Swapping residues in a nanobody against a NifU N-terminal domain

The target is the NIF system FeS cluster assembly NifU N-terminal domain-containing protein: MNDIYQELIMEHARNPRNVGVIRGAKKILAKNPFCGDEAEIYLKIKNNKVIDIKYQIQGCILSRASLSIFSEYIKGKSTSAVSKIKDEDIFKMIGGTPSPSRQKCVLFGCEAIHANLDTWPKKNPSTRLMTRRSQK

The starting nanobody, numbered sequentially along the chain: EVQLQESGGGLVQAGGSLRLSCAASGSSFSTNMMGWYRQAPGKQREVVAVISTDGRPSYVDSVKGRFTISRDNAKNTVYLQMNSLKPEDTAVYYCNVIRLGPPFPKEWGKGTLVTVSS

Here is the predicted structure of the unmutated complex.
């Protein structure tokens, strides 16, 4: 089973899903303070569903693979369902619980999404296209 | 969504060989990691072999060296060559996209029965 988990990770690191940007979408910044992995995550939310996700990432194999797997999982889910995803659920998605020192590599993208969903606008009006919340 | 049709199972003596095929229809075969699961009587369905989009195979320990997975993306087909079969390999074999945790695939083919007699 360990070889199969490794192959899943390598598949998503080599052939990542959902890489890119969504023009006009809010940019979510994610950082792993322990190793310097960084991601920019873009969500398109309509009627409380994640109808699209794109991201760009600079990071290790595990962080790149984990965000790729997570992006596939949440596409099409309600924002409430996404908010209920726990660390253990994410570890199952990647095929097992990583060592404590590597868990943040797996989690930092989801944590950034969760933090931003709490403040996400209840409606999805056209004015979201004009927001500059990603300024820094 | 994928429609899946497994074939090639049968009754074989221990030490024998079988080659399974899986025809997939619908979208996304070539962009998914594919593999074979098996379900023995009274047990949960479990993954036994996987193959990446690039053709890299991986196996559970119990079948390493005996089973070979391959794929033909032009034909949307996955194969499992099973050599040195043991009675413990008796199961219904299914192909699908590979998910190692929830949510598991919801759509399954009928599978193909492999019976290995001692």
């Amino acid at each position: 089973m360990n070889d199969i988990y490794q192959e899943l990770i390598m598949e998503h690191a080599r052939n990542p899903r959902n890489v890119g940007v969504i023009r006009g979408a809010k940019k979510i910044l994610a950082k792993n303070p322990f190793c310097g992995d960084e991601a920019e995550i873009y969500l398109k939310i309509k009627n409380n569903k994640v109808i699209d996700i794109k991201y760009q990432i600079q990071g290790c194999i595990l962080s790149r693979a984990s965000l790729s797997i997570f992006s596939e999982y949440i596409k099409g889910k309600s924002t409430s369902a996404v908010s209920k995803i726990k660390d253990e659920d994410i570890f199952k998605m990647i095929g097992g619980t990583p060592s404590p020192s590597r868990q943040k590599c797996v989690l930092f993208g989801c944590e950034a999404i969760h933090a931003n969903l709490d403040t996400w606008p209840k409606k999805n009006p056209s004015t979201r296209l004009m927001t500059r919340r990603s300024q820094k | 969504e994928v429609q899946l049709q497994e074939s090639g199972g049968g009754l074989v003596q221990a030490g024998g060989s079988l080659r399974l095929s899986c025809a997939a229809s619908g979208s996304s075969f070539s962009t998914n990691m594919m593999g074979w699961y098996r379900q023995a009587p009274g047990k949960q369905r479990e993954v036994v072999a996987v193959i990446s989009t690039d053709g890299r195979p991986s196996y559970v320990d119990s079948v390493k060296g005996r089973f070979t997975i391959s794929r033909d993306n032009a034909k949307n087909t996955v194969y499992l060559q099973m050599n040195s079969l043991k009675p413990e390999d008796t199961a219904v074999y299914y192909c699908n996209v590979i998910r190692l945790g929830p949510p598991f695939p919801k759509e399954w083919g009928k599978g193909t029965l492999v019976t290995v007699s001692s």

Every structure and binding outcome here comes from computation, not experiment.

1. The first mutant puts threonine in place of both Val50 and Asp54 in the nanobody's CDR2. Val50 rests against the target's Ile4 and Glu7, while Asp54 only brushes its Arg14 and Asn15. The pair is computed to be highly unfavorable, with no reliable binding mode, and is dropped. Threonine resembles valine in shape, but its hydroxyl may be unwelcome beside the nonpolar Ile4. Either swap could be responsible.

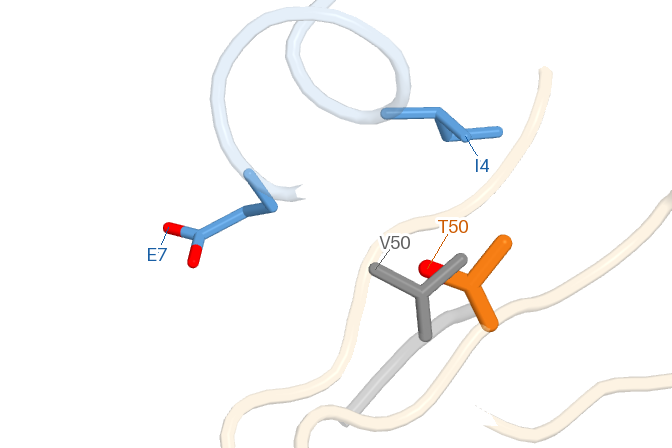
Threonine in place of Val50 near Ile4 and Glu7, with the old side chain gray, the new one orange and target residues blue. Throughout, dashed lines are the polar contacts of just the one model drawn; a bond that most other predictions lack is treated as absent in the text.

2. Next come arginine in place of Asp54 and leucine in place of CDR3's Pro102, which grazes the target's Tyr73. This is a far poorer predicted binder, so the parent sequence stands. Its placement is too uncertain to read contacts from, though turning a negative charge positive near the target's Arg14 could plausibly cause repulsion.

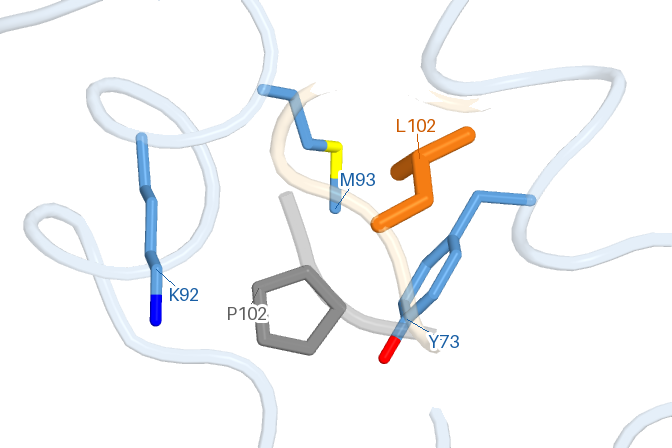
Leucine in place of Pro102, with the target's Tyr73, Lys92 and Met93.

3. Histidine goes in place of two CDR2 serines: Ser52, which lightly touches the target's Glu7 and Glu11, and Ser58, which lies against its Ile4 and Glu7. The mutant is far inferior by the score and is discarded. No dependable complex emerges. Both serines face a target helix, where there may be too little room for rings.

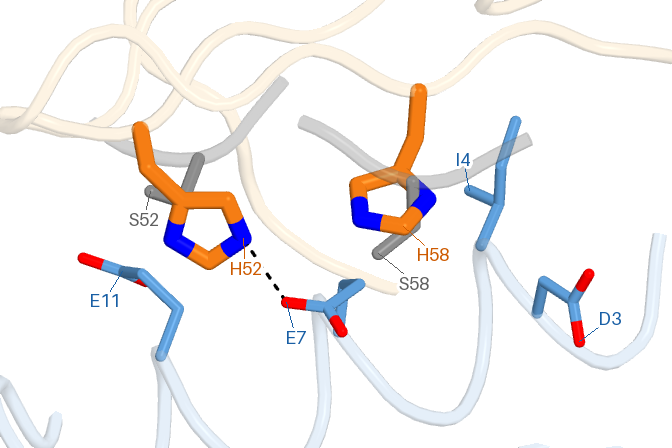
Histidines in place of Ser52 and Ser58, with the target's Asp3, Ile4, Glu7 and Glu11.

4. This mutant has glutamine in place of CDR1's Asn32, at the fringe of the target's Arg17, and tyrosine in place of Ser58, beside Ile4 and Glu7. It is a much poorer predicted binder, again without a trustworthy pose, and the parent sequence stays. A second ring at position 58 adds to the suspicion of crowding, although the glutamine is not cleared.

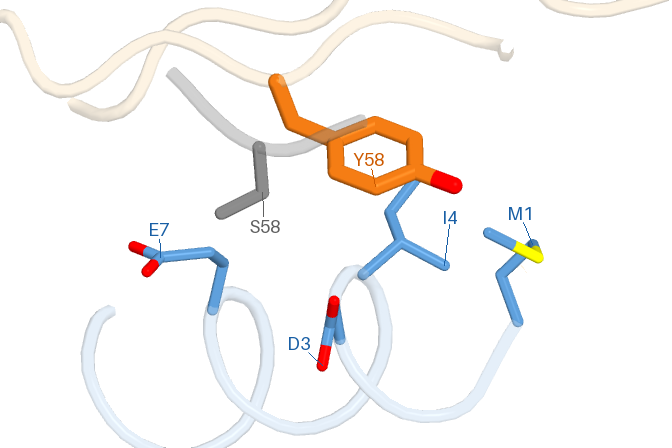
Tyrosine in place of Ser58, with the target's Met1, Asp3, Ile4 and Glu7.

5. Alanine goes in place of CDR1's Thr31, which has a backbone hydrogen bond with the target's Arg17, and proline in place of CDR2's Arg56. That arginine forms a salt bridge with the target's Glu7 and also leans on the like-charged Arg14. The swaps are computed to be strongly unfavorable and are not kept. The pose is unresolved, but proline cannot make the salt bridge and may distort the loop.

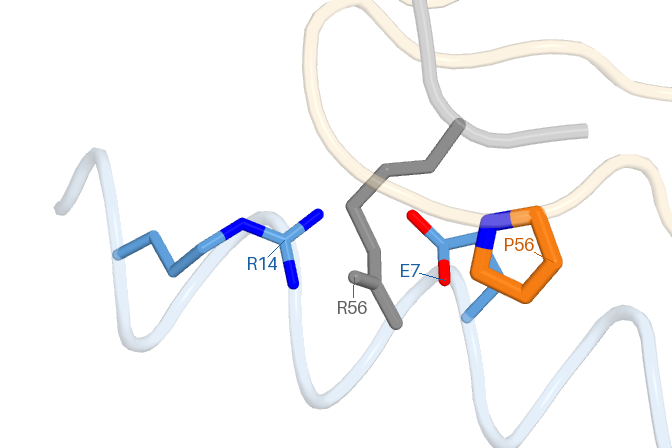
Proline in place of Arg56, with the target's Glu7 and Arg14.

6. Histidine in place of Ser52, near Glu7 and Glu11, returns alongside valine in place of CDR3's Leu100, which nestles against the target's Ile4, Tyr5 and Leu8. By the score this mutant is far inferior, leaving the parent sequence unchanged. It has no convincing fit on the target. Histidine 52 has now figured in two steep losses, so little can be concluded about the valine.

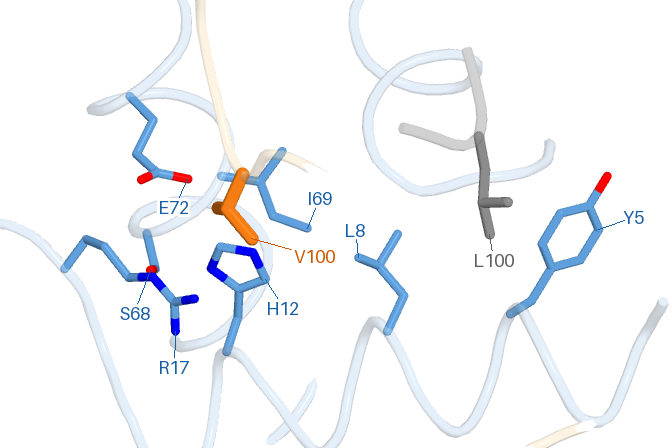
Valine in place of Leu100, overlaid on the parent's pose, with target residues including Tyr5, Leu8 and His12.

7. Now arginine goes in place of Thr31, the partner of the target's Arg17, and alanine in place of Ser58, over Ile4 and Glu7. The result is a better predicted binder and becomes the parent sequence. Ala58 keeps both contacts and adds the target's Asp3, while Arg31 only skims Arg17, without the hydrogen bond. A small nonpolar side chain probably suits the close approach to Ile4, though neither swap is tested alone.

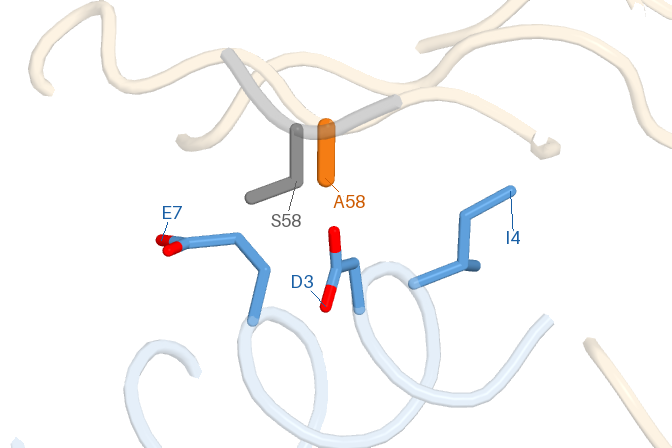
Alanine in place of Ser58, with the target's Asp3, Ile4 and Glu7.

8. Serine goes in place of CDR2's Thr53, which presses on the target's Glu11 and hydrogen-bonds to Glu11 and Asn15. Glycine goes in place of Leu100, the contact for Ile4, Tyr5 and Leu8. This mutant is superior by the score, and both swaps join the parent sequence. Ser53 retains the hydrogen bonds, while Gly100 makes only faint contact with Leu8, Ile69 and Met93. The nanobody's Arg99 and Arg31 gain backbone hydrogen bonds with His12 and Arg17, respectively, and Pro102 leaves Tyr73. Glycine may let CDR3 settle differently, repaying the lost hydrophobic contact, but serine could share the credit.

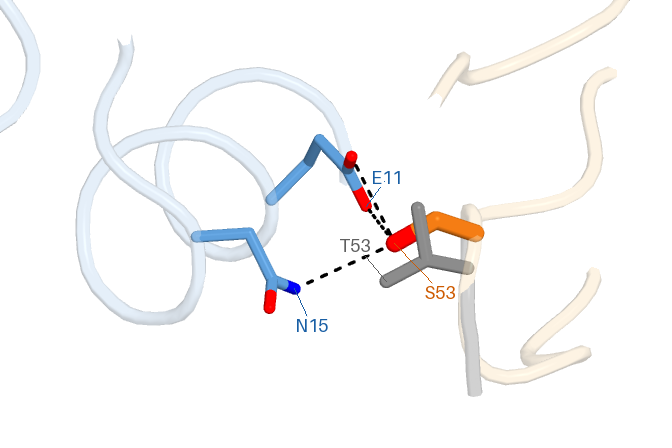
Serine in place of Thr53, with the target's Glu11 and Asn15.

9. Threonine goes in place of CDR1's Ser28, which has no lasting target contact, and leucine in place of Pro102, now loosely near the target's Tyr5, Lys92 and Met93. Predicted binding is about the same, so the parent sequence is retained. Thr28 also stays clear of the target. Leu102 meets Tyr5 and Leu8 and forms a backbone-to-backbone hydrogen bond with Met93, and the nanobody's Asn32 bonds to Arg17. These additions bring no clear gain, but leucine is tolerated here, which points toward Arg54 as the trouble in mutant 2.

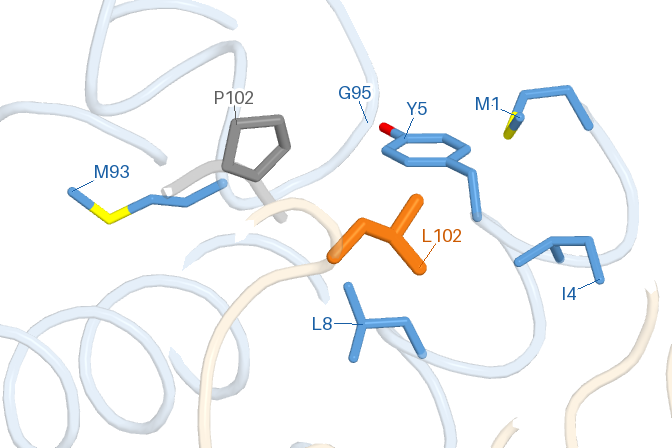
Leucine in place of Pro102, with the parent overlaid on the new pose, near the target's Tyr5, Leu8 and Met93.

10. Two CDR3 swaps follow: asparagine in place of Arg99 and aspartate in place of Gly101. Arg99 has a salt bridge with the target's Glu72 and a backbone hydrogen bond with His12, while Gly101 bonds backbone to backbone with Met93. The combination is computed to be unfavorable and is set aside. Asn99 merely grazes Leu8, His12 and Ile69, and Asp101 touches and hydrogen-bonds to Tyr5. That new bond seems too little to offset the three polar links lost.

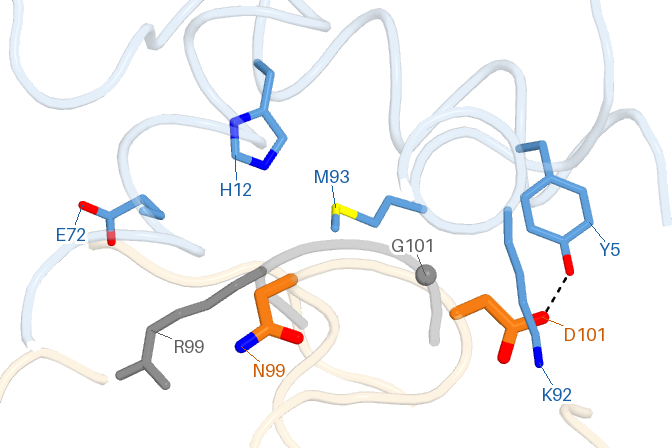
Asparagine in place of Arg99 and aspartate in place of Gly101, with the target's Tyr5, His12, Glu72 and Met93.

11. This mutant carries phenylalanine in place of Arg56, which spans the target's Glu7 and Arg14, and leucine in place of Gly101, the partner of Met93. It is roughly level by the score, and neither swap is adopted. Phe56 lies against Arg14, and Leu101 trades the backbone bond for contact with Tyr5 and Leu8. The nanobody's Asp54 gains a salt bridge with Arg14 and a hydrogen bond with Asn15. Gains and losses may cancel, and the Arg56 salt bridge appears replaceable in this setting.

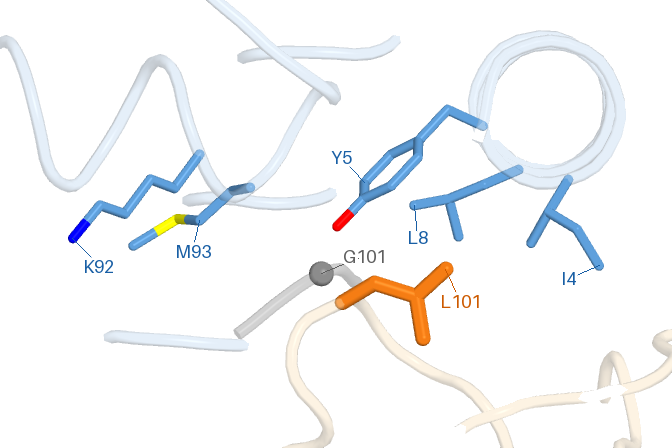
Leucine in place of Gly101, with target residues including Tyr5, Leu8 and Met93.

12. In CDR3, threonine goes in place of Ile98, which just reaches the target's Leu8, and tryptophan in place of Pro102, at the edge of Tyr5, Lys92 and Met93. The swaps are computed to be about neutral, and the parent sequence holds. Thr98 makes no steady contact, while Trp102 rests on Met93. Position 102 seems to have room for bulk without clearly profiting from it.

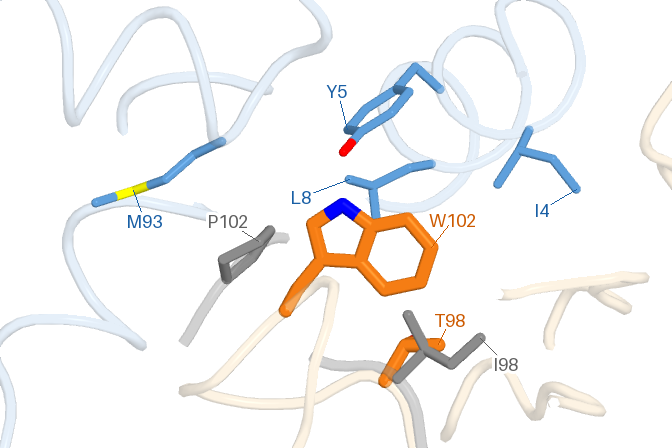
Tryptophan in place of Pro102 and threonine in place of Ile98, with the parent overlaid on the new pose, near the target's Tyr5, Leu8 and Met93.

13. Tyrosine goes in place of Ala58, which sits against the target's Asp3, Ile4 and Glu7, and asparagine in place of Gly101, bonded to Met93. A far poorer predicted binder results, and it is not carried forward. Asn101 keeps the Met93 bond, adds one to the Lys92 backbone and touches Tyr5 and Met93, while the nanobody's Arg99 gains contact with Glu72. Tyr58 hydrogen-bonds to Glu7 but loses Ile4. The nanobody's Arg56 no longer lies snugly against Glu7 and Arg14, and its Lys64 loses a salt bridge with Asp3. Bulk at 58 probably disturbs this side of the interface, consistent with mutants 3 and 4.

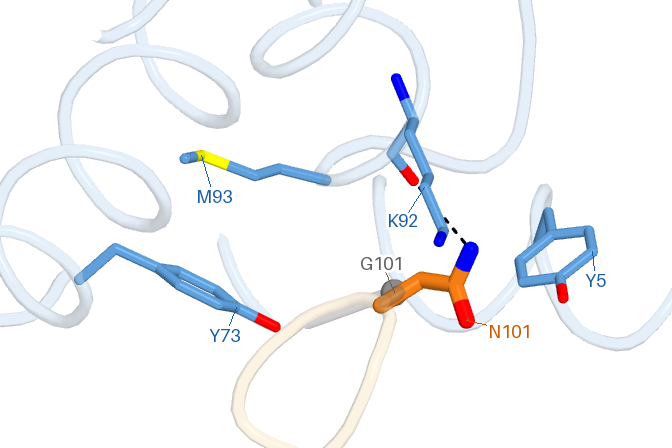
Asparagine in place of Gly101, with the target's Tyr5, Tyr73, Lys92 and Met93.

14. Here proline goes in place of Ser52, which now lies against the target's Glu7, and asparagine in place of Arg56, the salt-bridge partner of Glu7. The score marks this mutant as far inferior, so the parent sequence remains. Pro52 still meets Glu7, but Asn56 hardly reaches it, and Arg99 loses its bond with His12. Asp54 links to Arg14 and Asn15, as in mutant 11, but also comes near the like-charged Glu11. Asparagine may cover too little surface compared with arginine or phenylalanine, or proline may strain the loop.

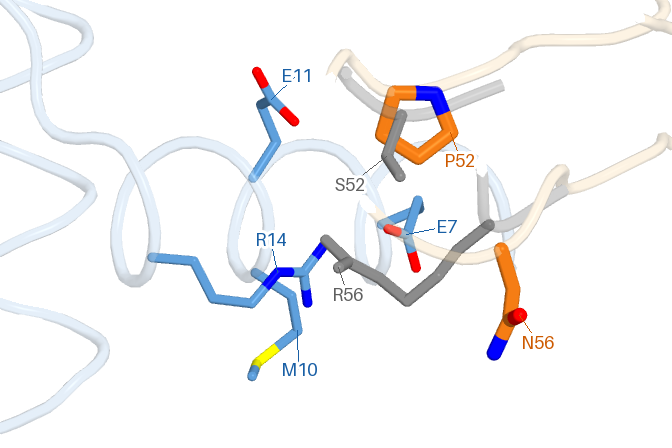
Proline in place of Ser52 and asparagine in place of Arg56, with the target's Glu7, Met10, Glu11 and Arg14.

15. Phenylalanine goes in place of Ser52, beside the target's Glu7, and arginine in place of Tyr59, which lightly contacts its Asp3 and Ile4. These swaps are computed to be very unfavorable and are dropped. No credible pose is found. Every replacement for Ser52 has accompanied a large loss, suggesting a tight site, though each came with a second swap.

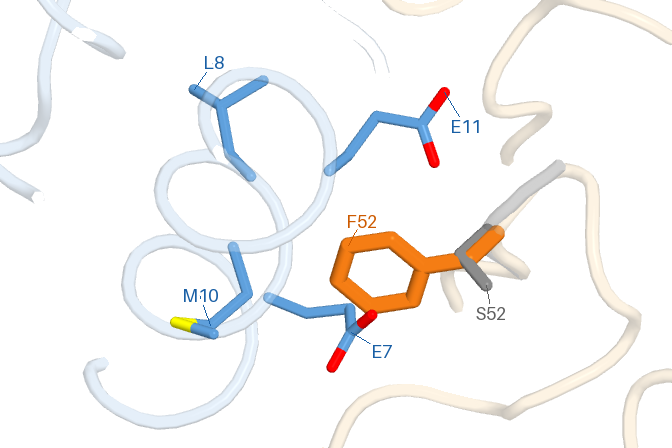
Phenylalanine in place of Ser52, overlaid on the parent's pose, with the target's Glu7, Leu8, Met10 and Glu11.

The best design overall is mutant 8, a far better predicted binder than the start, with a confidently modelled interface. It carries Arg31, Ser53, Ala58 and Gly100: EVQLQESGGGLVQAGGSLRLSCAASGSSFSRNMMGWYRQAPGKQREVVAVISSDGRPAYVDSVKGRFTISRDNAKNTVYLQMNSLKPEDTAVYYCNVIRGGPPFPKEWGKGTLVTVSS

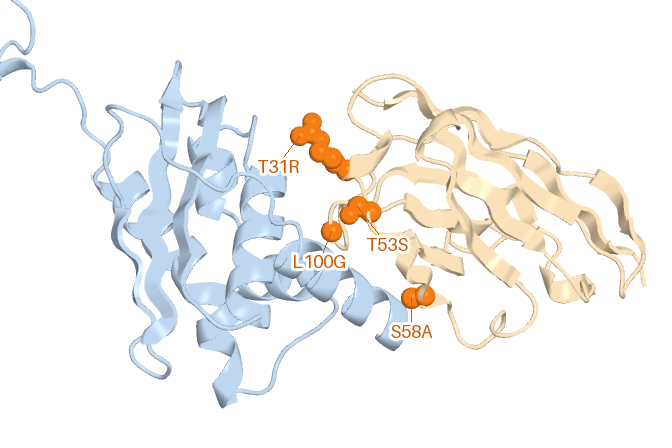
The final complex, with the target pale blue, the nanobody pale orange and side chains that differ from the start as orange spheres.

The predictions favor a close fit along the target's helical stretch from Asp3 to Arg14. The nanobody's Met33, Val47, Val50, Ala58 and Val60 supply nonpolar cover across Ile4, Glu7, Leu8 and Glu11. Small side chains are preferred at 52 and 58, and a hydroxyl at 53 bonds to Glu11 and Asn15. Positive charges meet the target's acids: Lys64 with Asp3, Arg56 with Glu7 and Arg99 with Glu72, although phenylalanine at 56 is tolerated alongside Leu101.

Elsewhere, the models favor glycine at 100 and backbone hydrogen bonds linking the nanobody's Arg31, Arg99 and Gly101 to the target's Arg17, His12 and Met93, with Pro103 and Phe104 against Tyr73. Extra bulk at 102 brings no clear benefit. The changes to avoid, all judged from paired swaps, are rings at 52 or 58, proline or asparagine at 56, giving up Arg99, and possibly a polar residue at 50 or a positive charge at 54.